# Shaping a minibinder for S-adenosylmethionine decarboxylase

The target is S-adenosylmethionine decarboxylase proenzyme from Thermoprotei.

Target sequence: MQEARAKLGSIPVVGKHYYGEAYGIDSGLLSNEDLLKHIVIAAARRANMHVVEVNSWRFKGGDKEGVSVIALVLESHIAVHTWPAYGYATIDVYTCGEHSDPLSAFRYIISQLRPKRYTINYSDRSYKYPL

Starting binder: GSLREEGEKLAKEFIEKVKKNGPLDDPFKFMQLMHELMELAMALFAKHAAENGPPSRKEKREFMKAMAKGFRELKKLKDS

Every structure and every effect on binding described here is predicted by computer rather than measured.

## Along helices 2 and 3

The first candidate is K65Y, on the binder's helix 3, where the lysine only grazes the target's V52. Predicted affinity decreases, so the starting design remains the reference, the best design so far and the basis for each new candidate. The tyrosine does settle against V52, but binder F30 loses contact with target S68, and binder F71 with target N55. Those losses may outweigh the local gain.

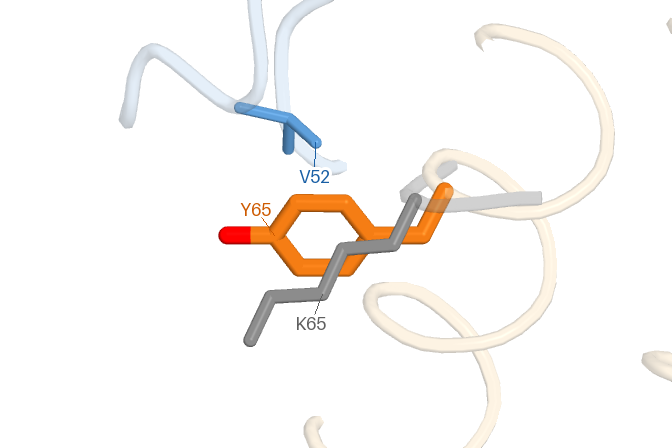
K65Y beside target V52, with the old side chain in gray, the new one in orange and target residues in blue. Only one of the repeated predictions is pictured each time, with dashes for its possible hydrogen bonds; the text counts only contacts that most of the models share.

Next come F30A, E51I and A68M together. On helix 2, F30 lies against the target's W57, F59 and S68, and E51 skims target A4. On helix 3, A68 meets target E53. This is expected to be a much weaker binder. It has no reliable modelled position on the target, so its contacts are unknown. Removing the ring at 30 and crowding position 68 are both plausible causes.

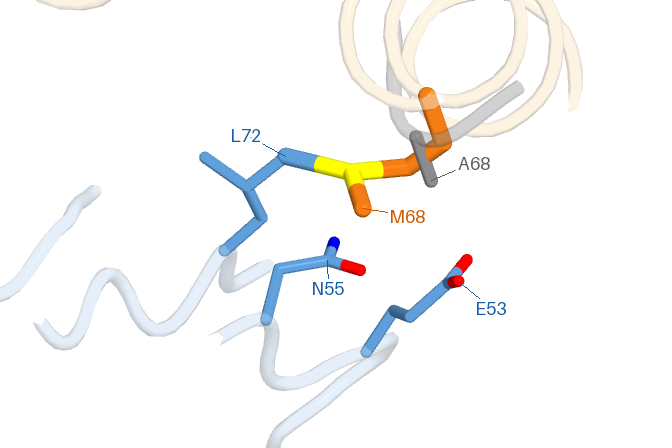
A68M with target E53, N55 and L72.

Another candidate combines E39D, K60E and A68L. Binder E39 forms a salt bridge with target R125, K60 brushes target L74, and A68 rests on target E53. Predicted affinity falls sharply, again without a trustworthy bound structure. The shorter aspartate may struggle to reach R125, and the charge reversal at 60 could matter. This candidate and the previous one both enlarge residue 68, which suggests limited room there without proving it.

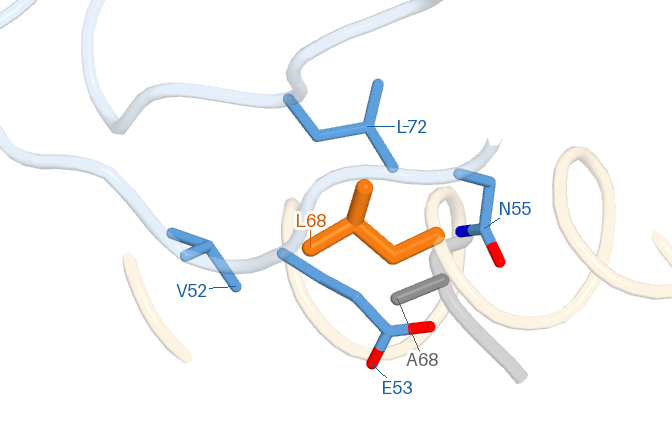
A68L laid onto the reference's pose, with target V52, E53, N55 and L72.

M42L changes a helix 2 methionine that touches the target's S76 and Y94. Predicted affinity is essentially unchanged, and the swap is not kept. Leucine holds on to Y94 but lets go of S76, while binder P54 picks up target I11. The site seems to accept a branched hydrophobic side chain about as well as a flexible one.

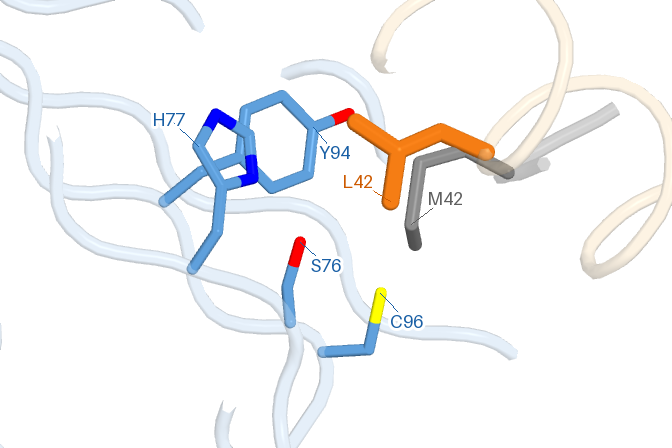
M42L among target S76, H77, Y94 and C96.

M42H then arrives with M67Y and K78M. M42 sits against target S76 and Y94, while M67 hardly reaches target L72. K78 lies along target W57 and F59 and hydrogen-bonds to the backbone of target R58. The candidate is expected to bind about as well as the reference, which stays in place.

The histidine hydrogen-bonds to Y94, and the tyrosine makes fuller contact with L72. Methionine at 78 keeps the aromatic neighbors but cannot supply the backbone hydrogen bond, and binder F71 loses target N55. Gains and losses may simply cancel.

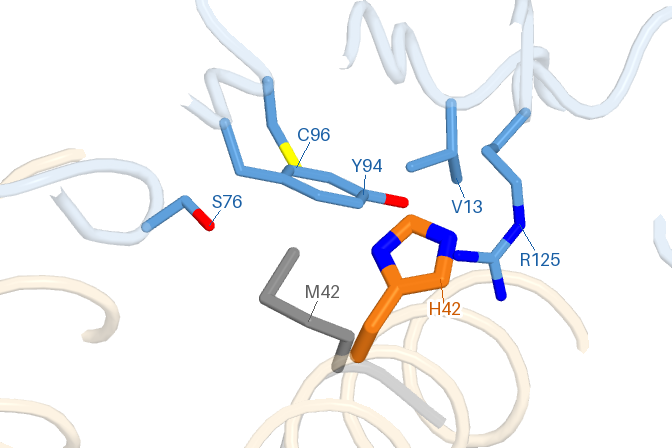
M42H with target V13, S76, Y94, C96 and R125.

## The start of helix 2 and the target's aromatic residues

P27W, F30M and A46L all fall on helix 2. P27 nestles against target F59, K64 and W83, F30 contacts target W57, F59 and S68, and A46 has no consistent partner. Together the swaps are expected to reduce affinity.

Leucine at 46 reaches target V13, but the tryptophan gives up K64 and the methionine retains only F59. Binder F71 and K78 also lose target W57. Poorer packing around that tryptophan is a likely cost, though no single swap can be blamed.

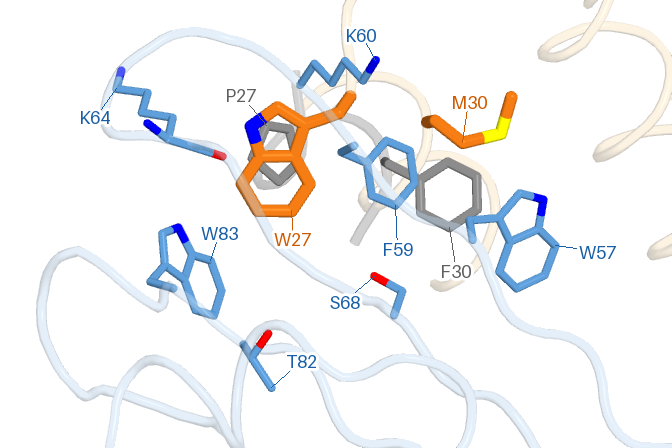
P27W and F30M with target residues including W57, F59, K64, S68 and W83.

M31A trims a helix 2 methionine that leans on the target's H81 and W83. Predicted affinity increases greatly, and this candidate becomes the reference, carrying A31 forward. Alanine touches the same target residues, so the contacts alone do not explain the gain. One possibility is that methionine is too bulky here, and a methyl group lets the helix sit more comfortably against the target's strands. Alanine also favors helices and has no flexible side chain to immobilize on binding.

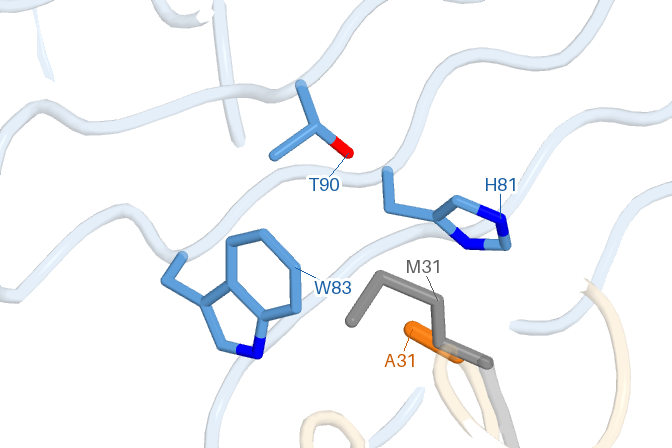
M31A facing target H81, W83 and T90.

On that background come D26N, F30M and L74M. Binder D26, in the loop before helix 2, grazes target F59. F30 contacts target W57, F59 and S68, and binder L74 also touches W57. The result is expected to be a far weaker binder.

Asparagine remains at the fringe of F59, methionine at 30 loses S68, and methionine at 74 keeps only a faint contact with W57. A salt bridge between binder K75 and target E33 disappears too. A looser fit around W57 may be responsible.

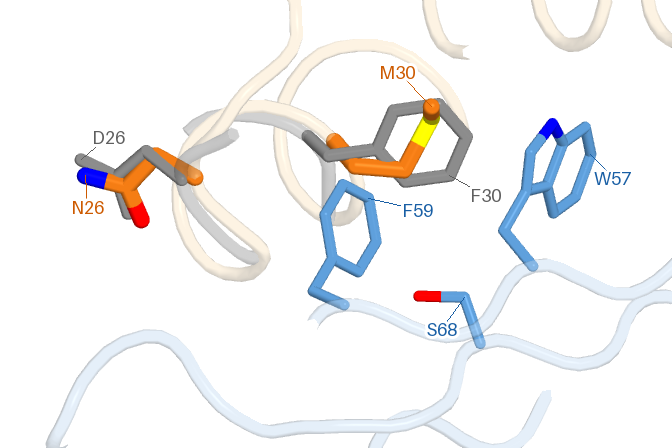
F30M and D26N near target W57, F59 and S68.

## Helix 3 across the target's strands

F71V alters a helix 3 phenylalanine that spans the target's N55, W57, I70 and L72. This swap alone causes a large decrease in predicted affinity. Valine still touches N55 and W57 but falls short of I70 and L72. Binder L74 also loses W57, and binder K75 loses its salt bridge to target E33. The position appears to need enough reach to cover the hydrophobic patch, and valine's poor fit to helices may add to the cost.

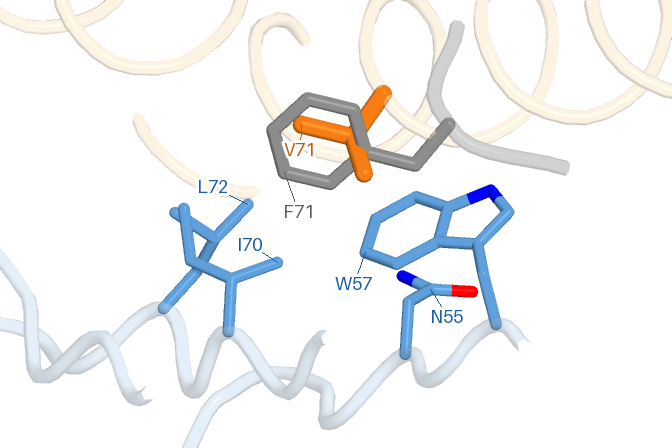
F71V over target N55, W57, I70 and L72.

The next candidate carries A68R, F71W and R72Y. In the reference, A68 touches target E53, R72 forms a salt bridge with it, and F71 covers the patch just described. These swaps are expected to reduce affinity severely, and no dependable binding arrangement emerges. Tyrosine cannot replace the salt bridge, and arginine and tryptophan may overfill their sites. Once again, a larger residue at 68 is a suspect that cannot be separated from its companions.

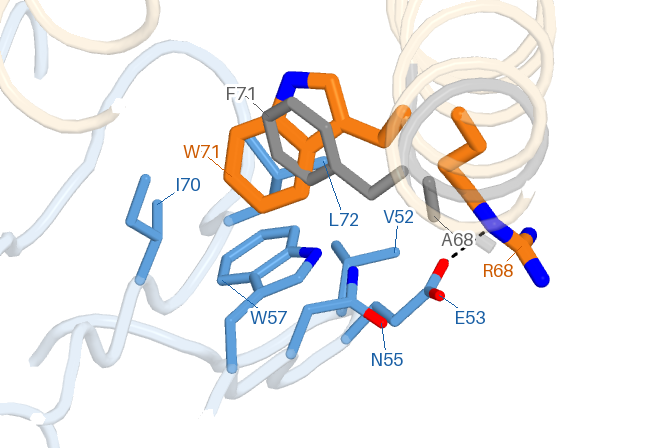
F71W and A68R with target V52, E53, N55, W57, I70 and L72.

P27A, R61L and M64F involve both helices. P27 contacts target F59, K64 and W83. On helix 3, R61 rests on target L74, and binder M64 on target V52, L72 and S76. This candidate is expected to be a stronger binder, and all three swaps join M31A in the new reference.

Alanine at 27 touches target F59 and G66, and its backbone hydrogen-bonds to that of target K64. Unlike proline, alanine has a backbone NH to donate, which may help. Binder D26 gains a salt bridge to the same lysine, and binder F28 now touches it as well. Meanwhile, L61 adds target V52, and F64 adds target V73 and L74. Either region could account for the improvement.

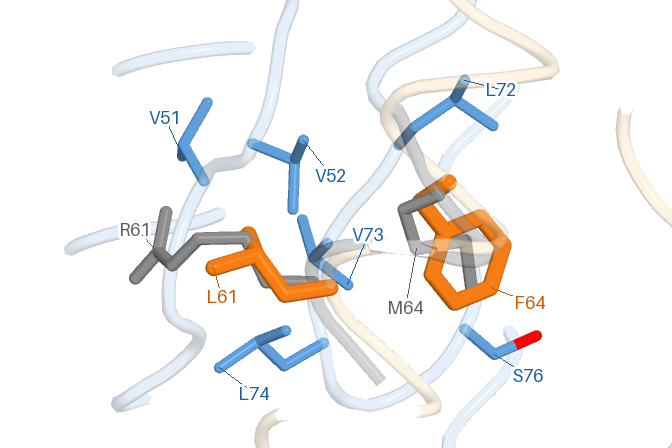
M64F and R61L against target V51, V52, L72, V73, L74 and S76.

M67L replaces a helix 3 methionine at the very edge of target L72. Predicted affinity holds steady, and the reference keeps its methionine. Leucine makes the same glancing contact, suggesting that this position contributes little to the interface.

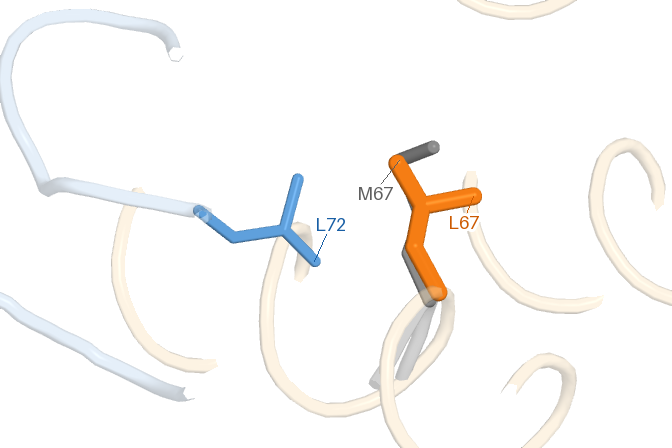
M67L beside target L72.

F64R puts a charged side chain where the binder's phenylalanine covers target V52, L72, V73, L74 and S76. No clear change in affinity is predicted, so F64 stays. Arginine keeps V52 and S76 and hydrogen-bonds to the backbone of V73. Elsewhere, binder E39 gains a hydrogen bond to target Y94, while binder M38 loses target L72. Polar contacts seem able to make up for lost packing here, where the target offers backbone groups as well as hydrophobic side chains.

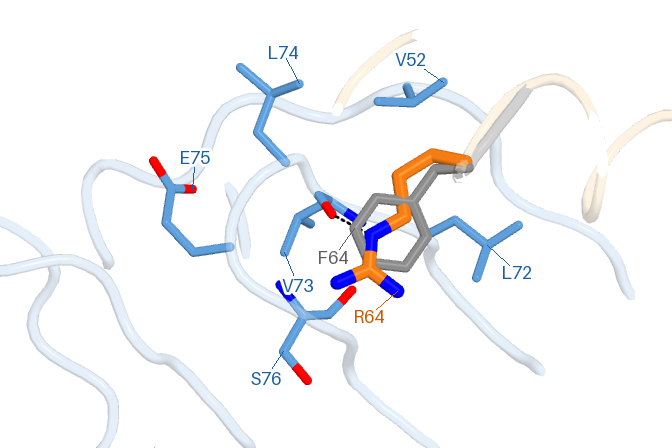
F64R with target V52, L72, V73, L74, E75 and S76.

## The patch around target W57 and the interface rim

F30M now appears by itself, changing the binder ring that lies against target W57, F59 and S68. Predicted affinity drops steeply. Methionine reaches the same residues, but binder F28 loses target K64 and Y86, and binder F64 loses target L72. A flat, rigid ring probably fits the aromatic neighbors and steadies the binder in a way that a flexible chain cannot. This also makes position 30 a likely contributor in the earlier candidates that change it.

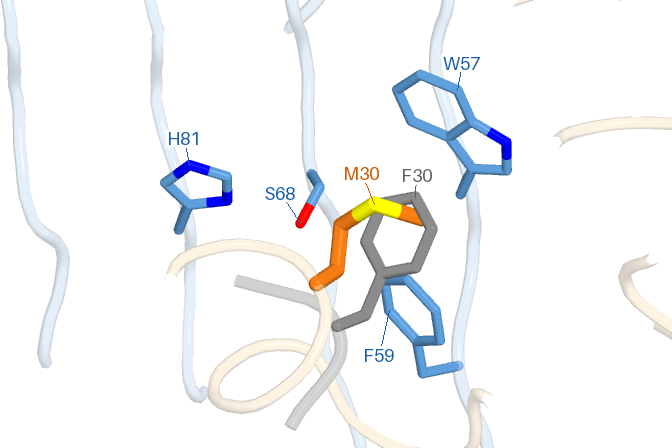
F30M among target W57, F59, S68 and H81.

A46E, R57E and F71L come as a set. A46 just brushes target V13, binder R57 lies on target L74, and F71 spans target N55, W57, I70 and L72. The combination is expected to be a weaker binder.

Glutamate at 46 gains a hydrogen bond to target Y94 and a salt bridge to target R125, but glutamate at 57 nearly leaves L74, and the leucine loses N55. Binder D26 and F28 also part from target K64. The new polar contacts apparently do not cover these losses.

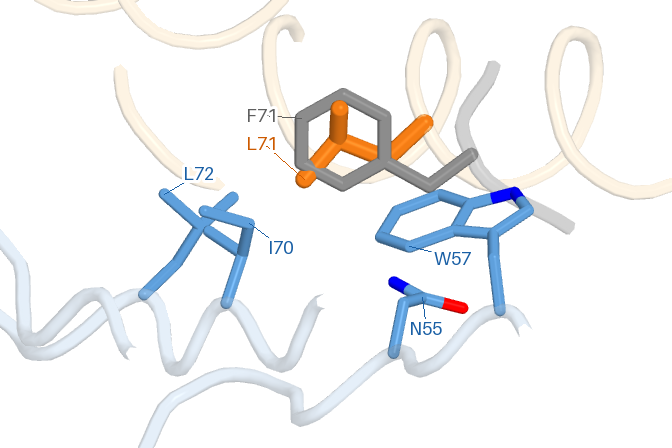
F71L over target N55, W57, I70 and L72.

A related candidate pairs A46E and F71L with F64R, leaving R57 alone. As before, A46 starts near target V13, F71 on the patch around target W57, and F64 on target V52, L72, V73, L74 and S76. Predicted affinity is about level with the reference, and none of the swaps is adopted.

E46 again engages target Y94 and R125, and L71 keeps target W57, I70 and L72. R64 hydrogen-bonds to the backbone of target V73, L74 and E75, and binder R57 gains a hydrogen bond to target H50. The difference from the previous candidate could come from retaining R57, adding R64, or both. Leucine seems tolerable at 71 in this setting, perhaps because it reaches the hydrophobic residues that valine misses.

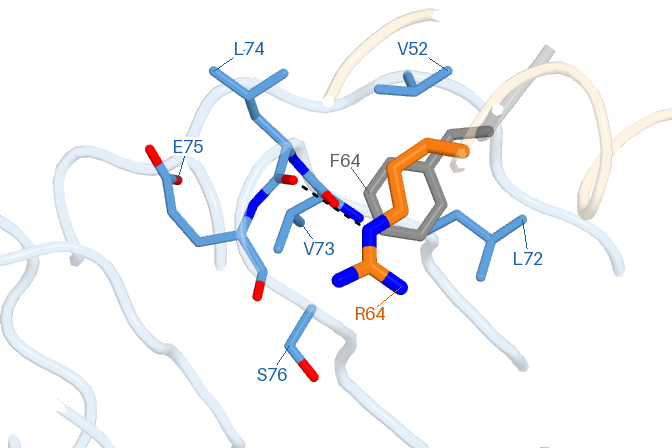
F64R alongside target V52 and the stretch from L72 to S76.

F64R also appears with M34I and K60M. Binder M34 contacts target W57, I70 and H81, K60 skims target L74, and F64 occupies its site between target V52 and S76. The swaps are expected to leave affinity much as it is, so the reference stands.

Isoleucine keeps I70 and H81 but loses W57. Methionine at 60 settles onto L74, and the arginine hydrogen-bonds to the backbone of target V73 and L74. Binder D26 and F28 lose target K64, and binder M38 loses target L72, so this looks like another even trade.

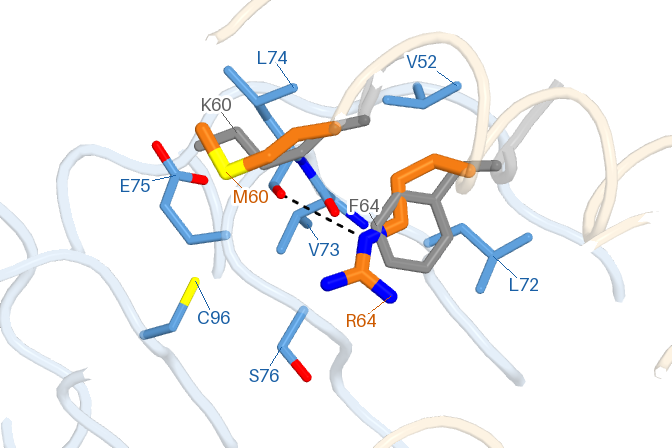
F64R and K60M with target V52, L72 through S76, and C96.

## What the target wants from a binder

The best design overall carries P27A, M31A, R61L and M64F. It has a confidently modelled interface and is expected to be a much stronger binder than the starting design.

Its sequence: GSLREEGEKLAKEFIEKVKKNGPLDDAFKFAQLMHELMELAMALFAKHAAENGPPSRKEKLEFFKAMAKGFRELKKLKDS

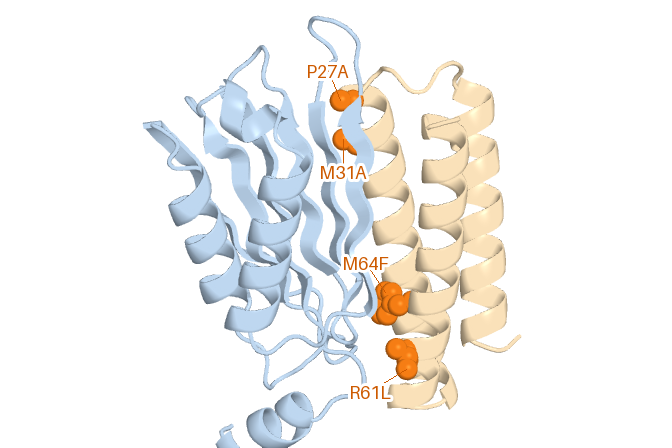
The whole final complex, with the target in pale blue, the binder in pale orange and side chains that differ from the start as orange spheres.

The predictions favor two phenylalanine anchors around target W57. Binder F30 also covers target F59 and S68, and even methionine is a poor substitute. Binder F71 extends to target I70 and L72, where valine appears too short and leucine is tolerated in one combination.

Nearby, small residues are favored. Alanine at binder position 31, facing target H81 and W83, gives the only predicted gain traceable to a single swap. Alanine at 27 allows a backbone contact with target K64, though it shares credit with L61 and F64. Alanine is also the safest choice at 68, although larger residues appear there only alongside other swaps.

Around target V52 and L74, the predictions favor leucine at binder position 61 together with a large side chain at 64, either phenylalanine for packing or arginine for backbone hydrogen bonds. Binder positions 42 and 67 look forgiving. The salt bridges from binder E39 to target R125 and from binder R72 to target E53 seem worth keeping, as does binder R57, though none is tested alone. Above all, the predictions argue against removing the ring at 30, shortening 71 to valine, or putting methionine back at 31.